# Tuning an antibody Fv against a GlnB-like protein

The target is nitrogen fixation nifHD region GlnB-like protein 1 from Methanothermobacter marburgensis.

Target sequence: MKMIRAIIRPEKSEEVADALDDAGFPALTKIDVIGRGKQKGIRFDEIYYDEIPKTMMLIVVDDADAERVVLVISESGYTGKIGDGKIFISPVENAYTVRTREEGL

Starting Fv (H: marks heavy-chain residues and L: light-chain residues, numbered sequentially along each chain): VH: QVQLVQSGAEVKKPGSSVKVSCKASGYAFKYYAISWVRQAPGQGLEYLGIIAIENGYTNYNEKFKGRVTITADKSTSTAYMELSSLRSEDTAVYYCARNYMAKDKIRITMDVWGQGTMVTVSS VL: DVVMTQSPLSLPVTLGQPASISCRSSQSLVDSRGRTLLYWFQQRPGQSPRRLIYKASKRDSGVPDRFSGSGSGTDFTLKISRVEAEDVGVYYCMQGISLTVTFGQGTKLEIK

Structure prediction before any mutation:
């Protein structure tokens, strides 16, 4: 299993979620987050760091599906501008359903 | 940029065949489907069929079954539509359009369209 | 086959006035997961179709907010709150519930 954490623009959240649903991955968790980046250039002789609202989408899928999910998110979340976000992939050792105590997805 | 670029206009005689190409760029071609739609002059839109790129599954409009063949080449990111036994009423603009795929199921969305290919069938 | 019926087929409008296009399906367009698989397309003169609205009410990226879609089940409406000159063209509804895809007949929007 792979966990996919996609940090994307909040205004693209619905479009990305719809694209994932259309691709057969309707199960996801959304988390409101604050991202910090370094602003290029200096205005009034100051350097400052922007804190920017982002949406993190958390999705756990079988290994075979990870590439497809990453591509769906990257295409549907794309604007071509700085701040489109980043997608992180990590292994998941196991998952348990709280209600049933069953192992796996 | 997600884009579908189609082959150029064709003039054909009745009884012959035409093969229109649709080259995809800007996205992962193999994870989507390509549908074909035509529009006769002054008329509405008419669906021909669809191909799921990854597994090659096709579905055709029954009206055209037996005359239409839709194929794809993953290595060139290109889909093809071939229409055989051409008649004058097959004169139309032919469009390709992208559709989503859930794992083993096509999702008809037609979110991106090619520019169209004029096919003229005349004696 | 799912039959898609548009009305009106011809829609002359004065600039700046609202426009409304109806689409009716012969069966429900709601799938087993509750999604409404109804789509609206605009075809400007001499151009390929462009998708405006997906899943009955969701605007595609880059579509002006004067366009809105509504409806459920079998009855659907595309509205333009204030018609502009660039809105001239033919509008089609399409159902995506079946692989035998069908379109409405088209509604030609013209400026009076």
């Amino acid at each position: 299993m792979k966990m996919i954490r996609a940090i994307i623009r909040p205004e693209k959240s619905e479009e990305v979620a719809d694209a994932l649903d259309d691709a057969g991955f309707p199960a996801l968790t959304k988390i409101d987050v604050i991202g910090r980046g370094k602003q290029k250039g200096i205005r009034f002789d100051e350097i400052y760091y922007d804190e920017i609202p982002k949406t993190m989408m958390l999705i756990v899928v079988d290994d075979a599906d990870a590439e497809r999910v990453v591509l769906v998110i990257s295409e549907s979340g794309y604007t071509g501008k700085i701040g489109d976000g980043k997608i992180f992939i990590s292994p998941v050792e196991n998952a348990y359903t709280v209600r049933t105590r069953e192992e796996g997805l | 940029q997600v884009q579908l670029v189609q082959s150029g206009a064709e003039v054909k005689k009745p009884g012959s065949s035409v093969k229109v190409s649709c080259k995809a760029s800007g996205y992962a071609f193999k994870y989507y489907a390509i549908s074909w739609v035509r529009q006769a002059p002054g008329q509405g839109l008419e669906y021909l069929g669809i191909i799921a790129i990854e597994n090659g599954y096709t579905n055709y409009n029954e009206k055209f079954k037996g005359r239409v063949t839709i194929t794809a080449d993953k290595s060139t990111s290109t889909a093809y539509m071939e229409l055989s036994s051409l008649r004058s009423e097959d004169t139309a603009v032919y469009y390709c359009a992208r559709n989503y795929m859930a794992k083993d199921k096509i999702r008809i969305t037609m979110d991106v369209w090619g520019q169209g290919t004029m096919v003229t069938v005349s004696s | 086959d799912v039959v898609m019926t548009q009305s009106p087929l011809s829609l002359p409008v004065t600039l700046g006035q609202p426009a409304s296009i109806s689409c009716r399906s012969s069966q429900s367009l709601v799938d087993s997961r509750g999604r409404t698989l109804l789509y609206w397309f605009q075809q400007r003169p001499g151009q390929s179709p462009r998708r405006l609205i997906y899943k009955a009410s969701k605007r595609d990226s880059g579509v002006p907010d004067r366009f809105s879609g509504s409806g459920s089940g079998t009855d659907f409406t595309l509205k333009i709150s204030r018609v502009e000159a660039e809105d001239v063209g033919v509008y089609y509804c399409m159902q995506g519930i079946s692989l035998t895809v069908t379109f409405g007949q088209g509604t030609k929007l013209e400026i009076k």

All structures and binding changes here come from a model's prediction of each variant's interface, not from measurement.

## CDR-H3 and CDR-H1 around target R68

For the H:M101V variant, predicted binding to the target improves. This CDR-H3 position hydrogen bonds to target R68 through the backbone both before and after, while L:K55 loses a salt bridge to target D18. The contacts don't explain the gain, though a compact, beta-branched valine may steady the loop better than flexible methionine. This variant becomes the incumbent, the design on which further substitutions are made.

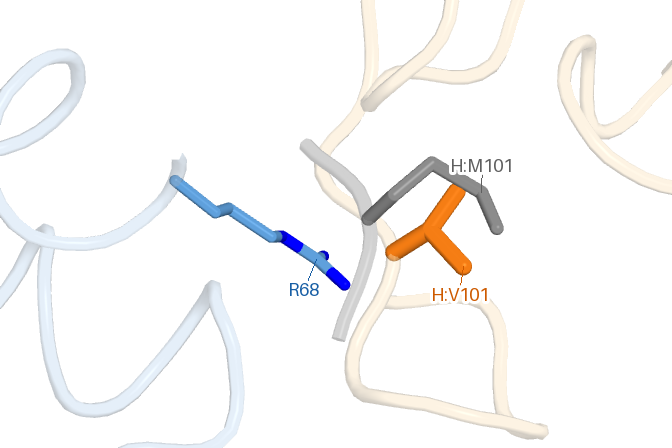
H:M101V beside target R68, with the old side chain in gray, the new one in orange and the target in blue. In every panel, a dashed line is a polar contact in that particular model; some don't hold up in repeat predictions, and the text doesn't count them.

Taken on its own, H:Y31Q appears to strongly disfavor binding in the model. In the incumbent, this CDR-H1 tyrosine hydrogen bonds to target E67 and lies against target R68 and L71. The glutamine variant cannot be placed reliably, so its contacts are unknown. Glutamine can hydrogen bond too, which suggests that the missing ring, or its reach, is the problem. Tyrosine stays.

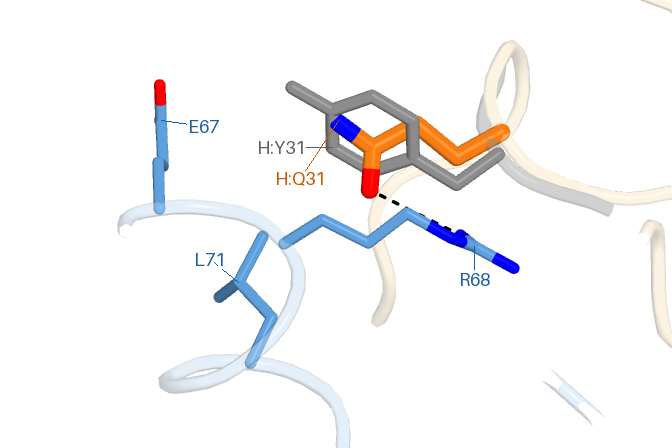
H:Y31Q with target E67, R68 and L71.

## The light-chain framework and CDR-H1

Our calculations indicate that L:Y54H probably disfavors complex formation. The framework tyrosine both hydrogen bonds to target D18 and rests against it, whereas the smaller histidine keeps only the hydrogen bond. Salt bridges appear on the heavy-chain side, but the one from L:K58 to target E14 goes, as does the H:V101 backbone bond. Reduced packing may contribute, and the incumbent stands.

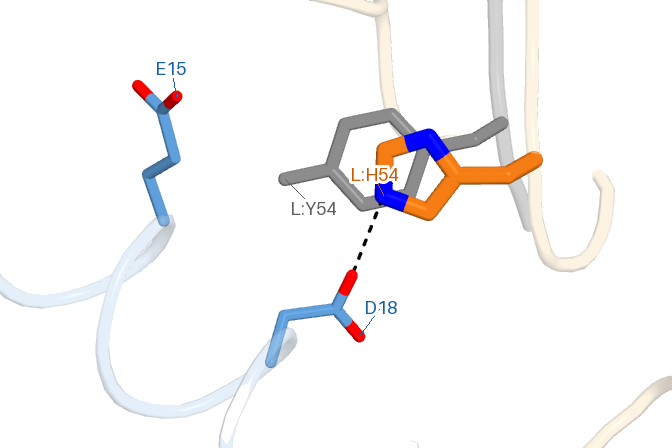
L:Y54H with target E15 and D18.

Applied to the incumbent, H:Y31W is predicted to be detrimental to binding, with some doubt. Tryptophan still leans on target R68, but gives up tyrosine's hydrogen bond to target E67 and its contact with target L71. Together with the glutamine result, this suggests that the site suits a ring tipped with a hydroxyl, so H:Y31 is retained.

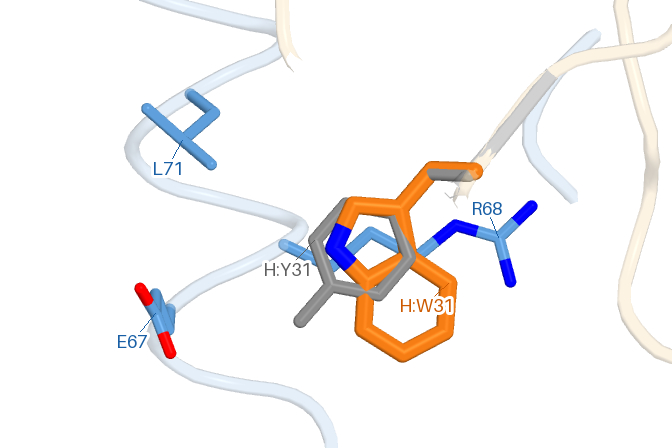
H:Y31W with target E67, R68 and L71.

## CDR-H3 and CDR-H2 at the margins

For the H:A102S variant, predicted binding persists essentially unchanged. This CDR-H3 alanine only grazes target D22, A23, G24 and R68, and serine grazes the same patch apart from D22. Elsewhere, changes include a salt bridge gained between H:K103 and target D62 and another lost between L:K58 and target E14. The added hydroxyl seems to find no useful partner, and alanine stays.

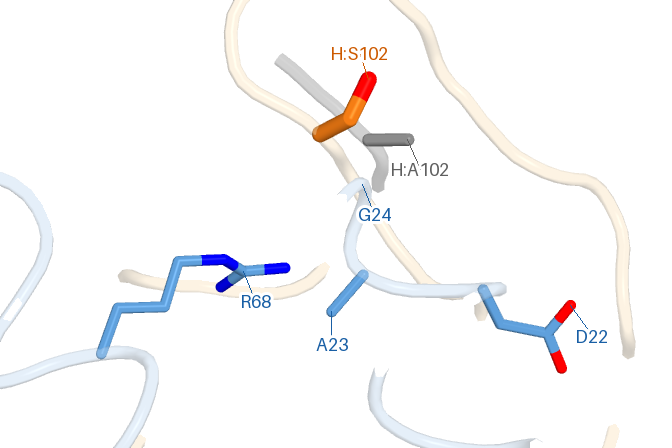
H:A102S with target D22, A23, G24 and R68.

On its own, H:N55S appears to favor binding by a large margin in the model. Neither asparagine nor serine at this CDR-H2 position touches the target consistently. The only new feature is that H:D111 sits near target E75, a pairing of negative charges that would ordinarily be unwelcome. The contacts therefore don't account for the gain, which might come from an indirect effect on loop shape. The incumbent now carries H:M101V and H:N55S.

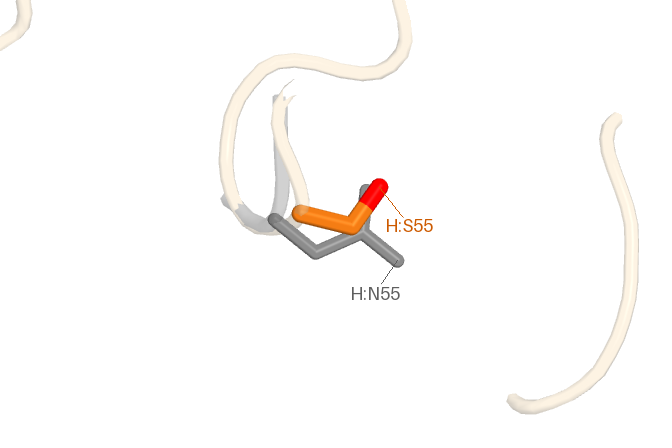
H:N55S, with no target residue near enough to be drawn.

## Heavy-chain positions beside the target's acidic residues

Our calculations indicate that H:T109K disfavors complex formation. The CDR-H3 threonine just brushes target D22, while lysine lies against it and forms salt bridges to target D18 and D22. However, L:Y54 loses its hydrogen bond to target D18, and L:K58 lets go of target E14. The lysine may be intruding on an acidic patch that the light chain already serves, so even a complementary charge can carry a cost. Threonine stays.

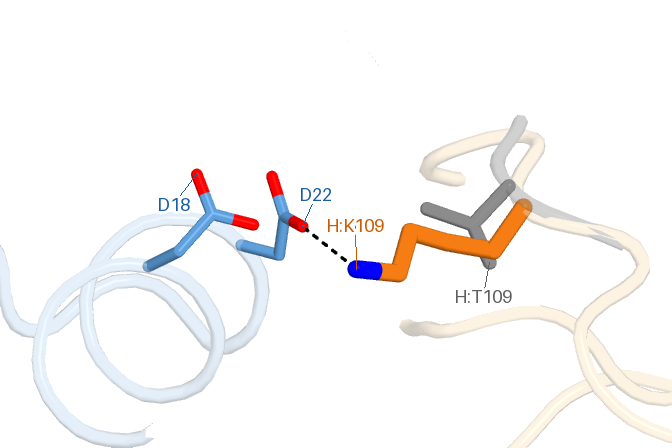
H:T109K with target D18 and D22.

Applied to this binder, H:Y27R is predicted to be detrimental to binding. The CDR-H1 tyrosine makes only glancing contact with target E75. Arginine forms no salt bridge with that acid and settles against target L71. H:Q1 picks up target Y78, while L:K58 loses its packing against target D18. Such widely spaced changes suggest a shift in how the Fv sits, and the substitution is dropped.

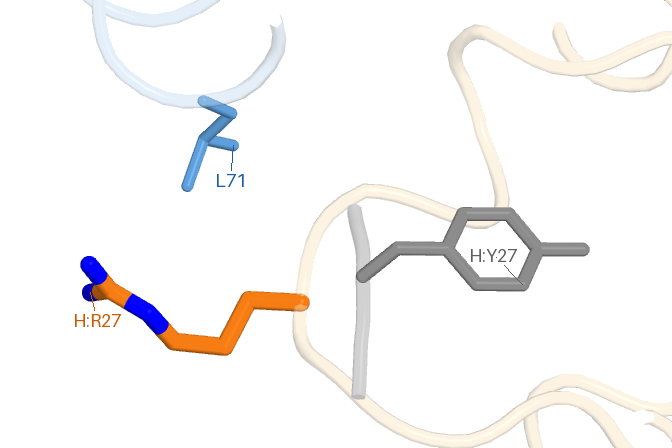
H:Y27R with target L71, the previous binder overlaid on the new pose.

## Along CDR-H3

For the H:V101S variant, predicted binding deteriorates sharply. The backbone hydrogen bond to target R68 survives, and CDR-H1 even adds contacts with target E67, L71 and E75, but neighboring H:Y100 comes away from target A23. A small polar side chain may support this stretch of loop less well than valine, which stays.

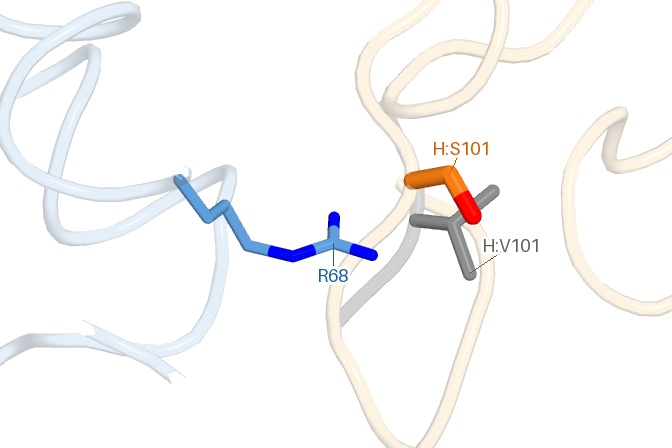
H:V101S with target R68.

Taken alone, H:T109N appears to heavily disfavor binding in the model. Threonine's contact with target D22 is marginal, and the asparagine variant yields no trustworthy arrangement to compare with it. Since lysine also falls short here, threonine's small, branched shape may matter to the loop itself. The incumbent is unchanged.

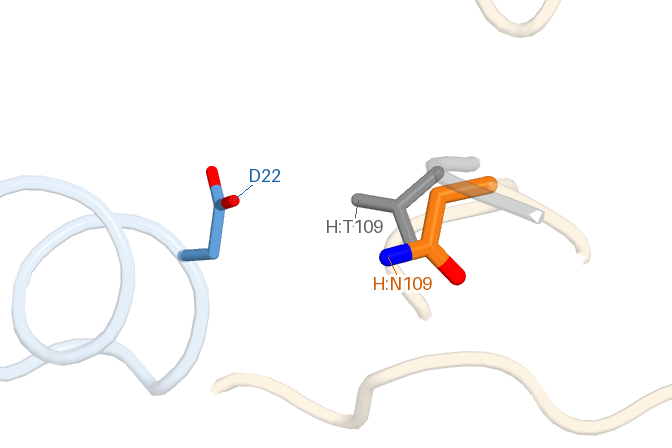
H:T109N with target D22.

Our calculations indicate that H:Y100H disfavors complex formation. Tyrosine spreads across target A19, D22 and A23, whereas histidine holds on to D22 alone. The target's alanines offer a shallow nonpolar surface on the helix, which a smaller, more polar ring probably covers less well. New light-chain contacts with target D21 do not make up the difference, and tyrosine stays.

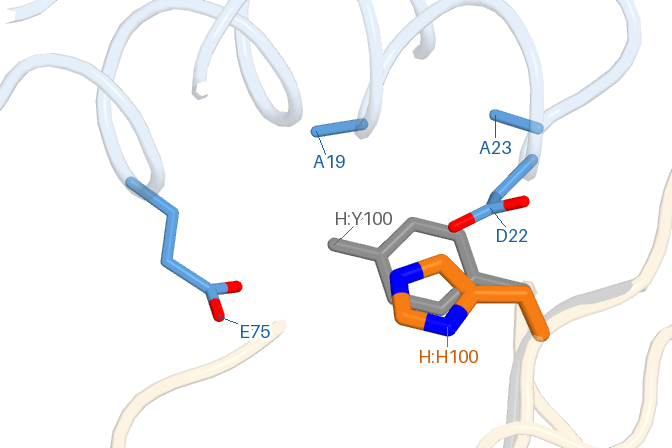
H:Y100H with target A19, D22, A23 and E75.

## CDR-L1 and CDR-H3

Applied to the incumbent, L:R33K is predicted to be roughly neutral for binding. The CDR-L1 arginine forms a salt bridge with target D21 and rests on target P26, while lysine makes no lasting contact. Other residues gather around target D21: H:R107 bonds to its backbone, L:R35 presses against it and L:K55 pairs with its charge. That compensation suggests the arginine is dispensable, but the substitution is not carried forward.

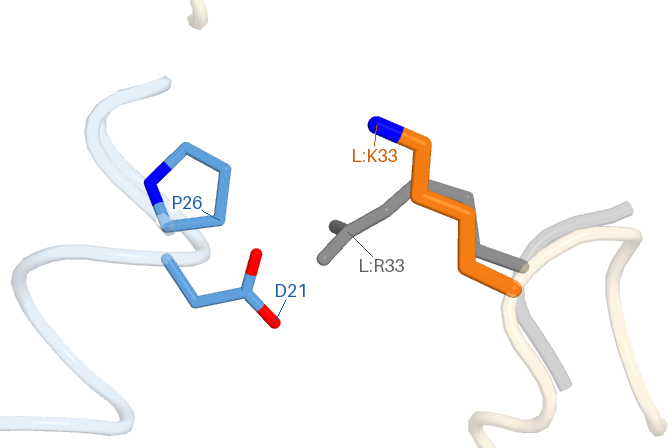
L:R33K with target D21 and P26.

For the H:V101Q variant, computed binding deteriorates greatly. As with serine, the backbone bond to target R68 remains and CDR-H1 gains contacts, while H:Y100 loses target A23. Glutamine and serine differ considerably in size, so their shared polarity or lack of beta-branching is a likelier cause than size alone. Valine is retained.

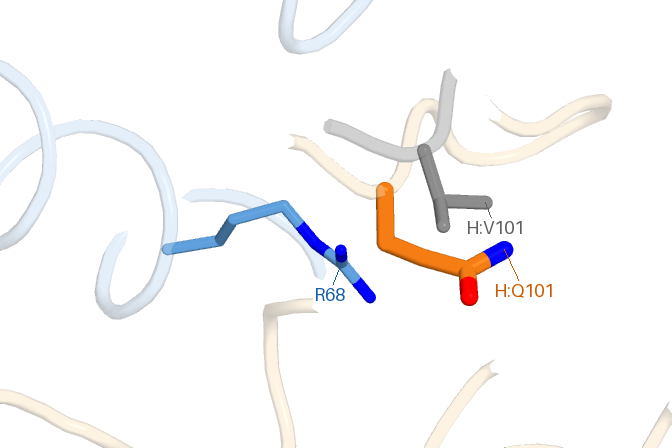
H:V101Q with target R68.

By itself, H:V101N appears to disfavor binding in the model, though less severely than serine or glutamine. It too keeps the backbone bond to target R68 and brings the same CDR-H1 gains. Here H:Y100 keeps target A23, so losing that contact cannot be the whole explanation at this position. A preference for a compact, nonpolar side chain fits all these variants as well as the original methionine. The incumbent stands.

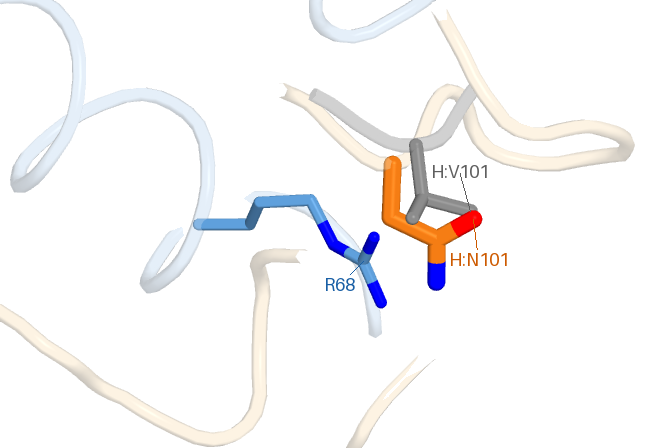
H:V101N with target R68.

Our calculations indicate that L:R33A favors complex formation. Alanine gives up arginine's contacts with target D21 and P26. As in the lysine variant, H:R107 bonds to the backbone of target D21 and L:K55 gains a salt bridge to it, so these contacts don't explain why alanine fares better. Perhaps removing a long, positive side chain eases crowding or repulsion among the binder's nearby basic residues. L:R33A joins the incumbent.

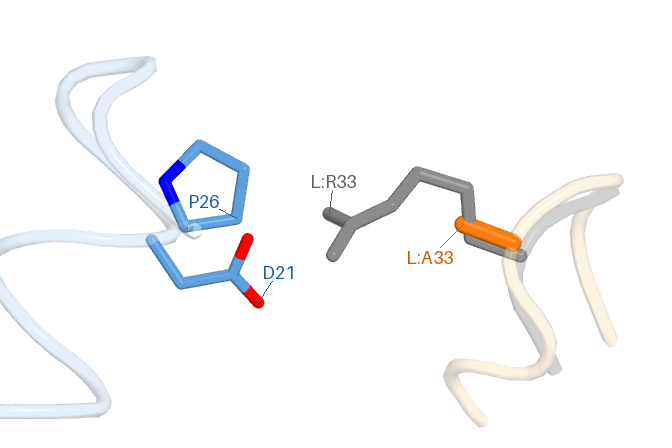
L:R33A with target D21 and P26.

Applied to this new incumbent, H:Y100L is predicted to be highly detrimental to binding. Like histidine, leucine keeps target D22 but loses A19 and A23. H:A102 and H:K103 pick up target A23, yet H:R98 loses its salt bridge to target E75 and H:R107 its bond to target D21. Being hydrophobic seems insufficient here without tyrosine's length and flat face, and the substitution is dropped.

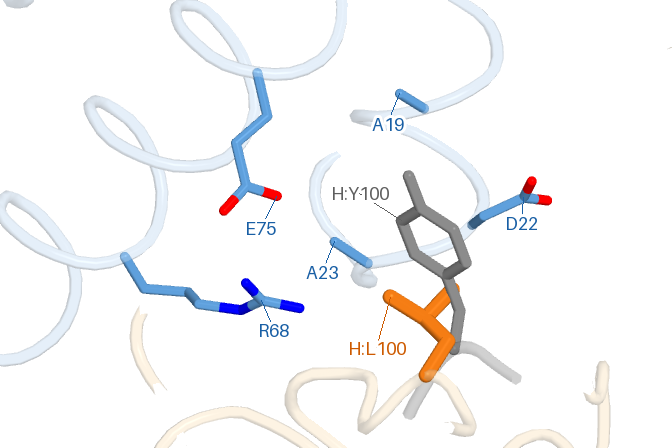
H:Y100L with target A19, D22, A23, R68 and E75.

## The whole interface

The best design combines H:M101V, H:N55S and L:R33A. Its interface is modelled with confidence, and it is predicted to bind far better than the starting Fv.

Final sequence: VH: QVQLVQSGAEVKKPGSSVKVSCKASGYAFKYYAISWVRQAPGQGLEYLGIIAIESGYTNYNEKFKGRVTITADKSTSTAYMELSSLRSEDTAVYYCARNYVAKDKIRITMDVWGQGTMVTVSS VL: DVVMTQSPLSLPVTLGQPASISCRSSQSLVDSAGRTLLYWFQQRPGQSPRRLIYKASKRDSGVPDRFSGSGSGTDFTLKISRVEAEDVGVYYCMQGISLTVTFGQGTKLEIK

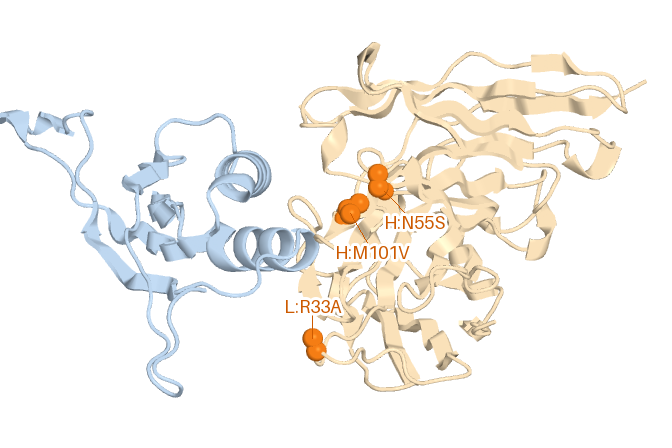
The final complex, with the target in pale blue, the binder in pale orange and the side chains changed by H:M101V, H:N55S and L:R33A as orange spheres.

Against this target, the predictions favor tyrosines laid along its helices. H:Y31 covers target R68 and L71 while bonding to E67, H:Y100 spans target A19, D22 and A23, and L:Y54 engages target D18. None of the replacements tried matches them, although the evidence against H:Y31W and L:Y54H is less firm.

Around those rings, the favored design meets the target's acids with basic side chains: L:K58 at target E14 and D18, L:K55 at target D21 and D22, L:R35 at target D21, H:K103 at target D65 and H:R98 at target E75. These pairings are modelled, but no substitution tests them directly. More positive charge is not automatically useful, since H:T109K and H:Y27R weaken predicted binding and L:R33A strengthens it.

The predictions also favor compact side chains in supporting positions, namely H:V101, H:T109, H:S55 and L:A33, even though those side chains make little direct contact. They argue against polar replacements for H:V101, smaller residues in place of the interface tyrosines, and new salt bridges that come at the expense of existing contacts.